**Interviewer:** How does a binder grip a surface where acidic side chains, which favor water, lie beside hydrophobic ones, which favor burial? That is the problem at this site on a Micrococcaceae DNA primase/nucleoside triphosphatase C-terminal domain-containing protein.

The target sequence: MPANHFEEFLAEAVVPDREPGLGLGRDELYGLYTSWCLIHKAQLQSPDALWDALAEHGINPDSNNLSMTGPAAADYIVASAPPLV

The starting nanobody: EVQLVESGGGVVQPGRSLRLSCAASGFTISNYTMHWVRQAPGKGLEWIGNINRRGTTDYNPSLKSLVTISRDDSTNTLYLQMNSLRAEDTAIYYCARAGGYSYYSDDDGGTYWGKGTLVTVSS

Co-folded model of the target and the binder:
């Protein structure tokens, strides 16, 4: 099932870094997307679907200038935490 | 095997500074966004901030003036510098790497957390 929630994900969860350099890697992007889907109760799509959506927006998952937004980073880490002792 | 081990916690007086360390093994920390999180007694998890692959930091706005995140790539160690400590800064402090493993993977859904280091700010 194609998902059209990728624009919402990108709008909320990532922002271009102000300075040039290494951005988010594939693992970080998919983890962030997975967490976003969990929080928004969206149907998780495959990594390939995410890569295709990024490409449609001119984003290379291997070479970008993206950073997590502060709110998305906070949500991602807290939502992804294992049970802590 | 990915491991994160925090250290540097302890009892400190209000107004003092403290630097926490997070020793990483099983991966290179400069290849991931690294985060600091804390949990005060009786409260939920609070995100402190992160440092991205380029070394750019971002902070929880309520803590921005009090904390600095840095890393040392030669020792594969993440740091949290905390200044002007207050009683409300008493918490267990964790470092974390998110991503790298699937949310649905075998162990822990693509996140790795340390065991935490306790900071108690007490006069």
């Amino acid at each position: 099932m194609p998902a059209n929630h990728f624009e919402e994900f990108l709008a909320e969860a990532v922002v271009p870094d102000r300075e040039p350099g290494l951005g988010l890697g594939r693992d970080e992007l998919y983890g962030l997307y997975t967490s976003w889907c969990l929080i928004h109760k969206a149907q998780l799509q495959s990594p390939d679907a995410l890569w295709d959506a990024l490409a449609e927006h001119g984003i290379n998952p291997d070479s970008n200038n993206l950073s997590m937004t502060g709110p998305a980073a906070a949500d991602y880490i807290v939502a992804s935490a294992p049970p802590l002792v | 095997e990915v491991q994160l081990v925090e250290s540097g916690g302890g009892v400190v007086q209000p107004g003092r500074s403290l630097r926490l360390s997070c020793a990483a093994s099983g991966f290179t920390i400069s290849n991931y966004t690294m985060h600091w999180v804390r949990q005060a007694p009786g409260k939920g998890l609070e995100w402190i901030g992160n440092i991205n692959r380029r070394g750019t930091t971002d902070y929880n706005p309520s803590l921005k003036s009090l904390v600095t995140i840095s890393r040392d790539d030669s020792t594969n160690t993440l740091y949290l510098q905390m200044n002007s400590l207050r009683a409300e800064d008493t918490a267990i402090y964790y470092c974390a790497r998110a991503g790298g493993y699937s949310y649905y993977s075998d162990d822990d859904g693509g996140t790795y957390w340390g065991k935490g280091t306790l900071v108690t700010v007490s006069s």

**Designer:** All structures and outcomes here are computed, with no measured affinities behind them. Each mutant is compared with the reference, the best design so far. Numbering runs sequentially along each chain, without an antibody scheme.

**Interviewer:** What comes of Asn52→Tyr in the binder's CDR2 loop, with Gly100→Asn in CDR3?

**Designer:** The pair is predicted to diminish binding greatly. Asn52 hydrogen-bonds to target Asp17 and Ser67, while Gly100 only grazes target Asp27. A bulky ring may not fit the small amide's place, but the mutant has no reliable pose to inspect.

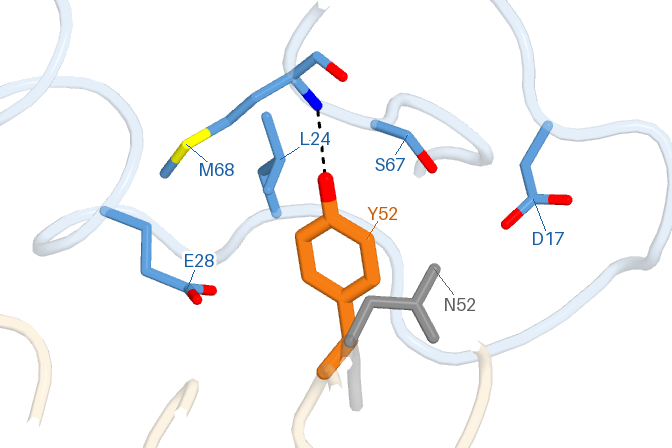
Asn52→Tyr near target Asp17 and Ser67, with the old side chain gray, the new one orange and target residues blue. Here and below, any dashes link polar atoms that lie close in one sampled model; the text counts only contacts that most of the models share.

**Interviewer:** And Thr33→Asn in CDR1, with Ala96→Asn in CDR3?

**Designer:** These are predicted to diminish binding sharply. Thr33 hydrogen-bonds to target Glu28 through both backbone and side chain, and Ala96 rests against target Ile77. The new pose is uncertain, though burying an amide against isoleucine is plausibly costly.

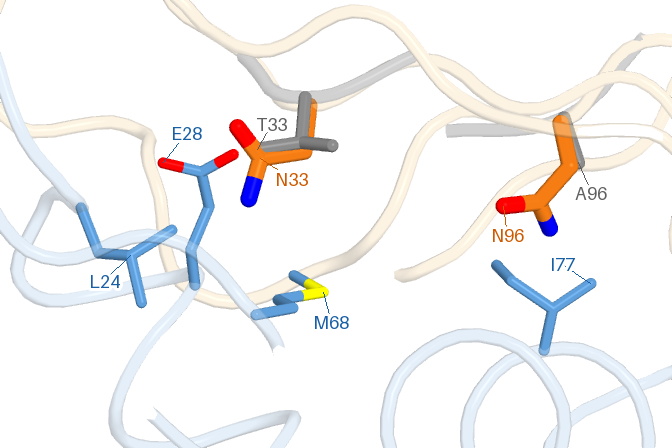
Thr33→Asn and Ala96→Asn laid onto the earlier pose, near target Glu28 and Ile77.

**Interviewer:** What about His35→Met with Tyr103→Thr?

**Designer:** Predicted binding is much diminished. His35 in CDR1 lies against target Ile77, whereas Tyr103 in CDR3 has no lasting partner. That casts suspicion on the methionine, although the mutant cannot be placed confidently.

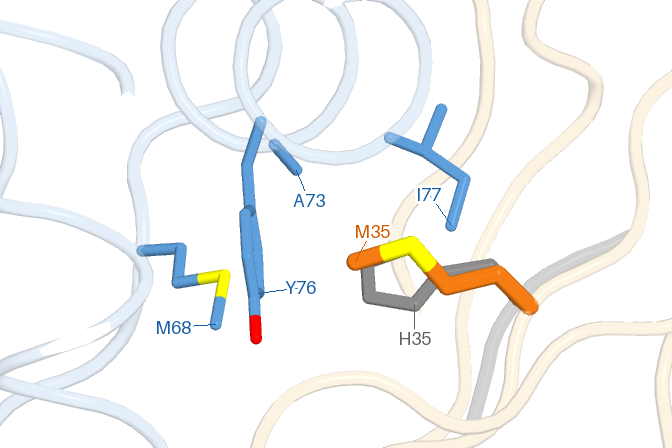
His35→Met near target Tyr76 and Ile77.

**Interviewer:** Suppose His35→Met comes with Tyr32→Gln instead?

**Designer:** This too is predicted to diminish binding greatly, with no dependable pose. Tyr32 merely brushes target Glu28. The shared mutation suggests that flexible methionine replaces the histidine ring poorly, but neither mutant isolates it.

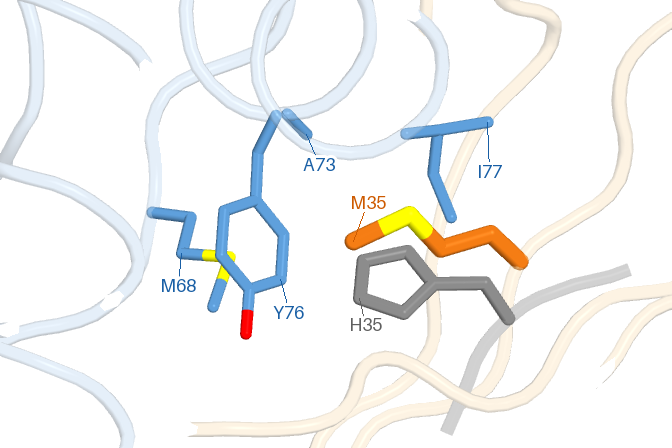
His35→Met beside target Met68, Ala73 and Ile77.

**Interviewer:** How do Thr33→Tyr and Arg54→Asp fare?

**Designer:** They are expected to diminish binding severely. Arg54 in CDR2 forms salt bridges with target Asp17 and Glu19 and hydrogen-bonds to that loop's backbone. Aspartate would probably be repelled there, and tyrosine may disrupt Thr33's bonds. The new contacts remain unresolved.

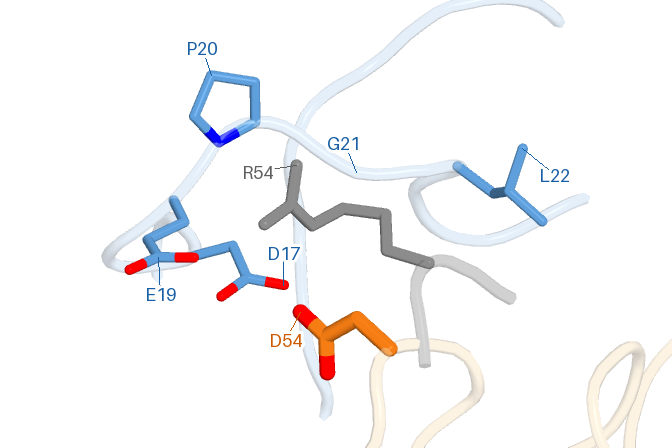
Arg54→Asp near target Asp17, Glu19 and Leu22.

**Interviewer:** And Thr33→Ser with Asp107→Glu?

**Designer:** That combination is predicted to diminish binding. Asp107 in CDR3 has no stable target contact. Serine keeps a hydroxyl but lacks threonine's methyl, which may help orient it toward target Glu28. Without a trustworthy pose, that stays tentative.

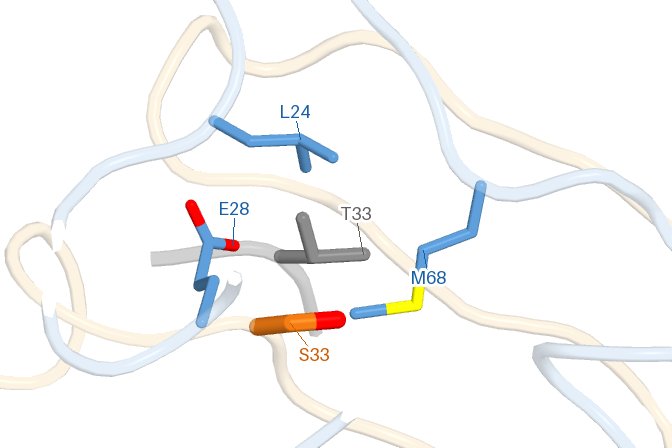
Thr33→Ser near target Leu24, Glu28 and Met68.

**Interviewer:** What happens with Thr33→Tyr and Asn50→Ser?

**Designer:** Modelled binding diminishes steeply. Asn50 in CDR2 only skims target Ala73, so crowding at Thr33's bonds to target Glu28 seems the likelier cause, though the pose is unclear. The starting design remains the reference.

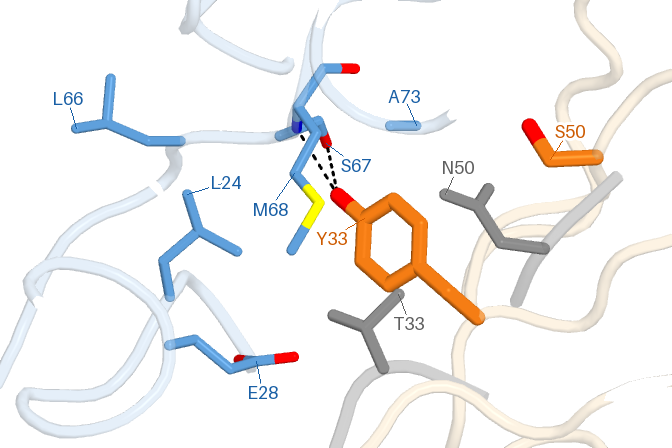
Thr33→Tyr and Asn50→Ser near target Glu28, Met68 and Ala73.

**Interviewer:** How about Thr56→Asp with Ala98→Trp?

**Designer:** They are predicted to diminish binding greatly. Thr56 in CDR2 hydrogen-bonds to target Asp17, and Ala98 in CDR3 sits against target Tyr76. Charge repulsion or excess bulk could be responsible, and no reliable pose distinguishes them.

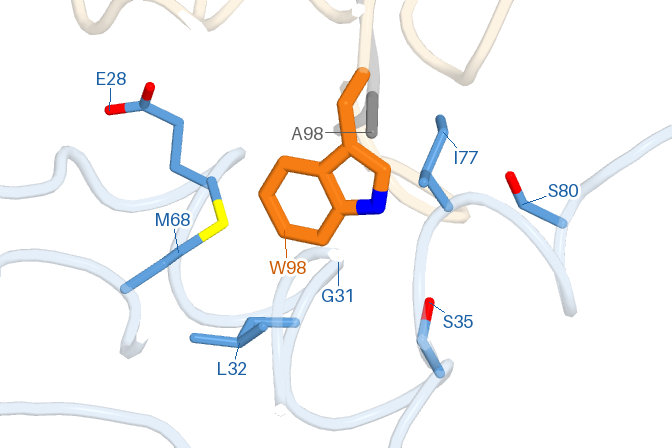
Ala98→Trp among target Glu28, Leu32, Met68 and Ile77.

**Interviewer:** What of Tyr101→Arg and Thr111→Val, both in CDR3?

**Designer:** Together they are predicted to boost binding, and this mutant becomes the reference. Thr111 touches target Ser80, while valine also reaches target Tyr76 and Ile77, plausibly because a methyl suits them better than a hydroxyl. Arg101 grazes target Asp27, where tyrosine has no steady partner. Elsewhere, binder Tyr103 gains target Tyr30, and two framework residues lose target Leu84. Neither mutation can take sole credit.

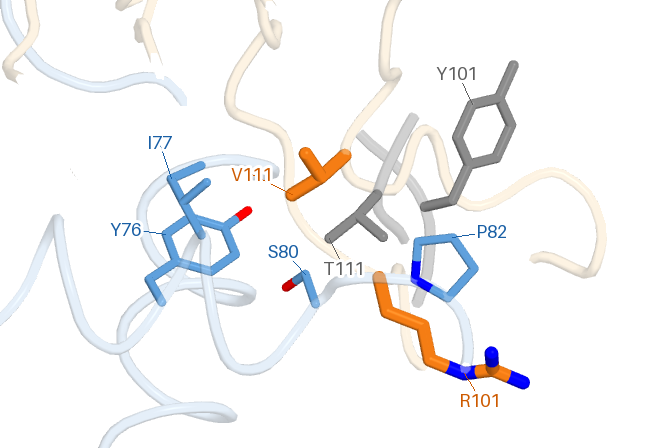
Thr111→Val and Tyr101→Arg, with target Tyr76, Ile77 and Ser80.

**Interviewer:** From there, what do Thr56→Phe and Ala98→Leu do?

**Designer:** They diminish predicted binding. Leucine turns alanine's faint contacts into packing against target Glu28, Leu32 and Met68. However, binder positions 56 and 52 both lose hydrogen bonds to target Asp17, and framework Trp47 loses target Gly70 and Ala73. The local gain apparently fails to repay those losses.

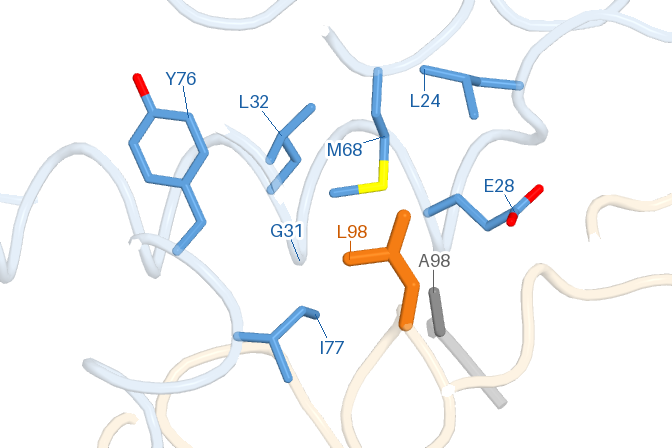
Ala98→Leu near target Glu28, Leu32 and Met68.

**Interviewer:** And Gly100→Arg with Arg101→Tyr?

**Designer:** This pair is predicted to boost binding, and both mutations carry forward. Light contacts around target Asp27 give way to firmer ones: Arg100 packs against target Ser80, their backbones hydrogen-bonded, while Tyr101 meets target Thr34 and Ser80. The framework regains target Leu84, although Thr56 loses its bond to target Asp17. A better seated CDR3 may explain the gain.

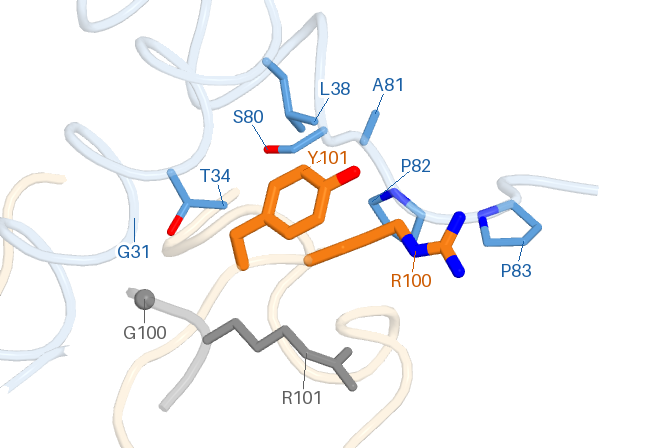
Arg101→Tyr and Gly100→Arg near target Thr34 and Ser80.

**Interviewer:** What follows from Arg54→Val with Tyr104→Trp?

**Designer:** Binding is predicted to diminish sharply. Valine still touches target Glu19 but cannot supply arginine's salt bridges or side-chain hydrogen bonds. In CDR3, Trp104 loses tyrosine's contacts with target Arg26 and Asp27. The pose shifts, and either loss could contribute.

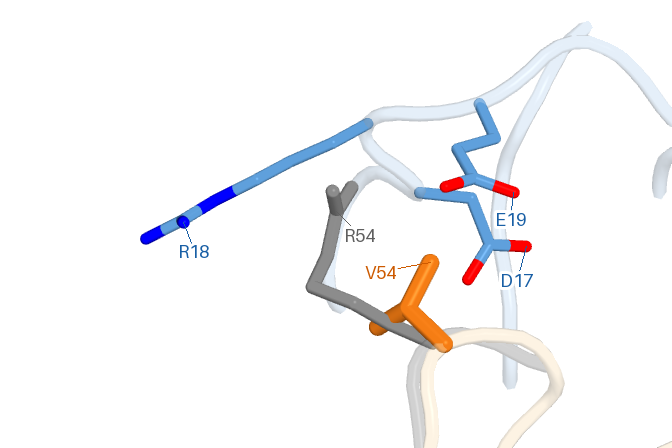
Arg54→Val near target Asp17 and Glu19, with the old binder laid onto the new pose.

**Interviewer:** How about Gly99→Ser and Arg100→Trp?

**Designer:** They are expected to diminish binding greatly. Trp100 lies against target Ser35, Tyr76 and Ala79 but loses the backbone bond to target Ser80. Position 99 makes only light contacts either way. Binder Thr56 and Ala98 actually gain hydrogen bonds, so the contacts do not readily explain so large a drop.

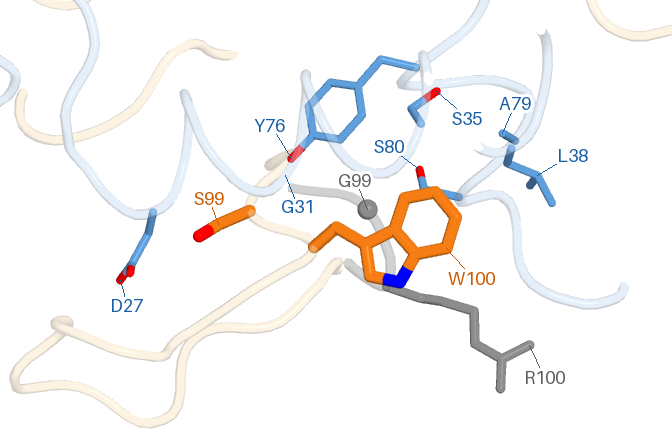
Arg100→Trp and Gly99→Ser near target Ser35, Tyr76 and Ser80.

**Interviewer:** And Arg100→Leu with Tyr103→Ser?

**Designer:** Computed binding is heavily diminished. Leu100 contacts target Asp27, giving up arginine's hold on target Ser80. Ser103 loses tyrosine's broad contact with target Arg26, Asp27, Tyr30, Pro47 and Trp51, and binder Arg54 loses a bond to target Gly21. The two mutations' costs cannot be separated here.

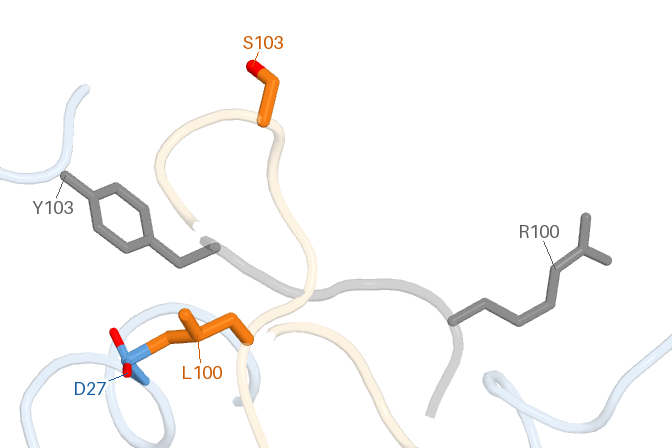
Tyr103→Ser and Arg100→Leu near target Asp27, with the old binder laid onto the new pose.

**Interviewer:** What do Tyr101→Arg and Tyr103→Glu give?

**Designer:** They are predicted to boost binding, making a new reference. Glu103 also abandons tyrosine's contacts, so those appear dispensable in this setting. Arg101 keeps target Thr34 and Ser80, adds Gly31, Tyr76 and Ala79, and hydrogen-bonds to target Ser35 and the Ala79 backbone. Its long stem and polar tip seem suited to spanning these helices. Meanwhile, binder Arg100 gains a backbone bond with target Asp27, and Thr56 recovers target Asp17.

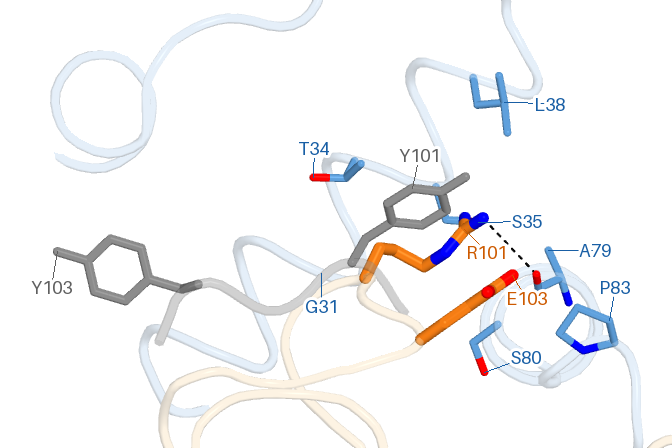
Tyr101→Arg and Tyr103→Glu, with target Thr34, Ser35 and Ala79.

**Interviewer:** What about Tyr32→Leu with Arg54→Thr?

**Designer:** These are predicted to diminish binding severely. Leu32 gives up only a faint contact, but Thr54 loses the salt bridges and scarcely reaches target Glu19. The pose shifts, and binder Thr33 loses its bonds to target Glu28. This suggests that Arg54 helps position the wider interface.

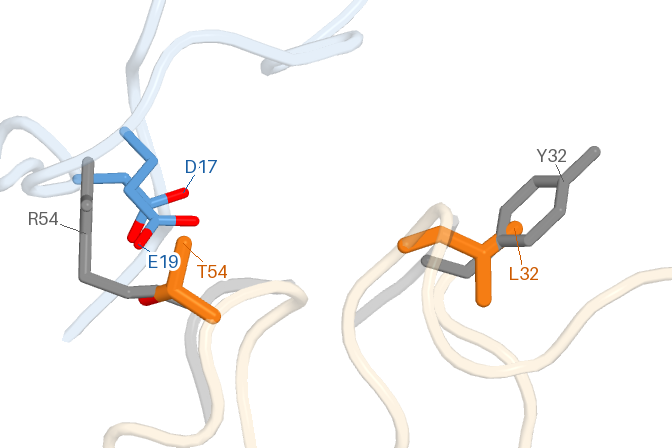
Arg54→Thr and Tyr32→Leu, with target Asp17 and Glu19 and the old binder laid onto the new pose.

**Interviewer:** And Arg100→Gly with Arg101→Tyr?

**Designer:** Restoring those starting residues greatly diminishes predicted binding. In the reference, Arg100 holds target Asp27 by a salt bridge as well as a backbone bond, and glycine keeps neither. Tyr101 only brushes that aspartate, losing arginine's reach across the helices. Both losses probably matter.

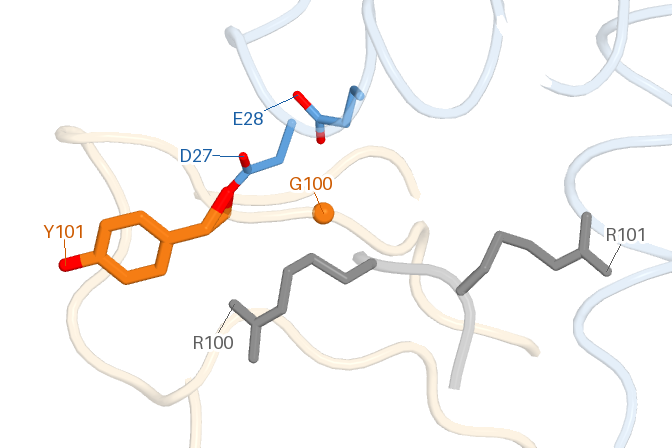
Arg101→Tyr and Arg100→Gly near target Asp27 and Glu28, with the old binder laid onto the new pose.

**Interviewer:** What if Arg100→Gly comes with Tyr104→Leu?

**Designer:** That mutant is also predicted to diminish binding sharply. Leu104 reaches target Pro47, whereas Tyr104 has no steady partner in this reference. But the grip on target Asp27 goes, as does binder Trp47's contact with target Ile77. Since Arg101 remains, Arg100 seems to matter in its own right, though leucine could share the blame.

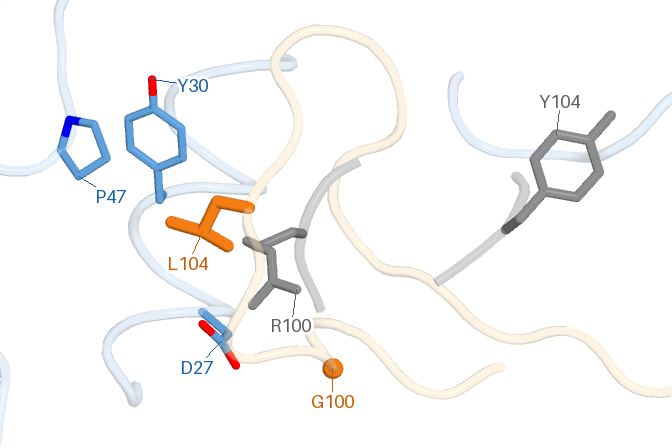
Arg100→Gly and Tyr104→Leu near target Asp27 and Pro47, with the old binder laid onto the new pose.

**Interviewer:** Which design comes out best overall?

**Designer:** The one carrying Gly100→Arg, Tyr101→Arg, Tyr103→Glu and Thr111→Val. Together these are predicted to boost binding greatly over the start, with a confidently modelled interface.

Its sequence: EVQLVESGGGVVQPGRSLRLSCAASGFTISNYTMHWVRQAPGKGLEWIGNINRRGTTDYNPSLKSLVTISRDDSTNTLYLQMNSLRAEDTAIYYCARAGRRSEYSDDDGGVYWGKGTLVTVSS

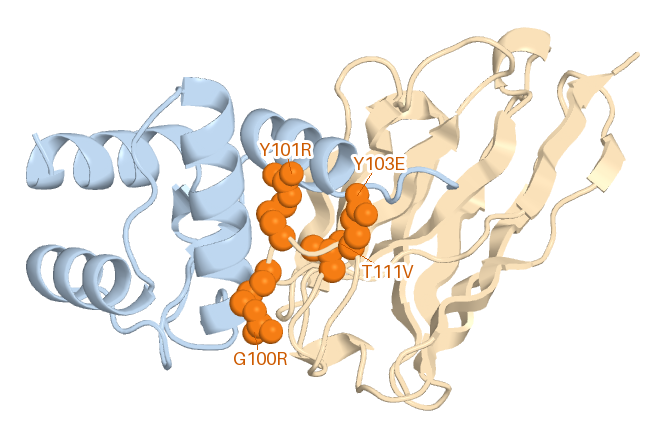
The whole final complex, target pale blue and binder pale orange, with side chains that differ from the start as orange spheres.

**Interviewer:** So what does this target want from a binder?

**Designer:** The predictions favor arginine at binder position 54, facing target Asp17 and Glu19, and at 100, facing target Asp27. Alongside Arg100, they favor Arg101 reaching target Ser35 and Ala79. Small polar side chains supply further hydrogen bonds: Thr33 to target Glu28, and Asn52 and Thr56 to target Asp17. Around target Tyr76 and Ile77, the preferred cover combines the binder's His35, Trp47 and Trp113 rings with compact Ala96, Ala98 and Val111.

Because the mutations come in pairs, each preference is an inference. Still, the predictions argue against placing acids opposite the acidic loop, replacing Thr33, His35, Arg54 or Arg100, or putting bulky side chains at binder positions 52, 56 and 98.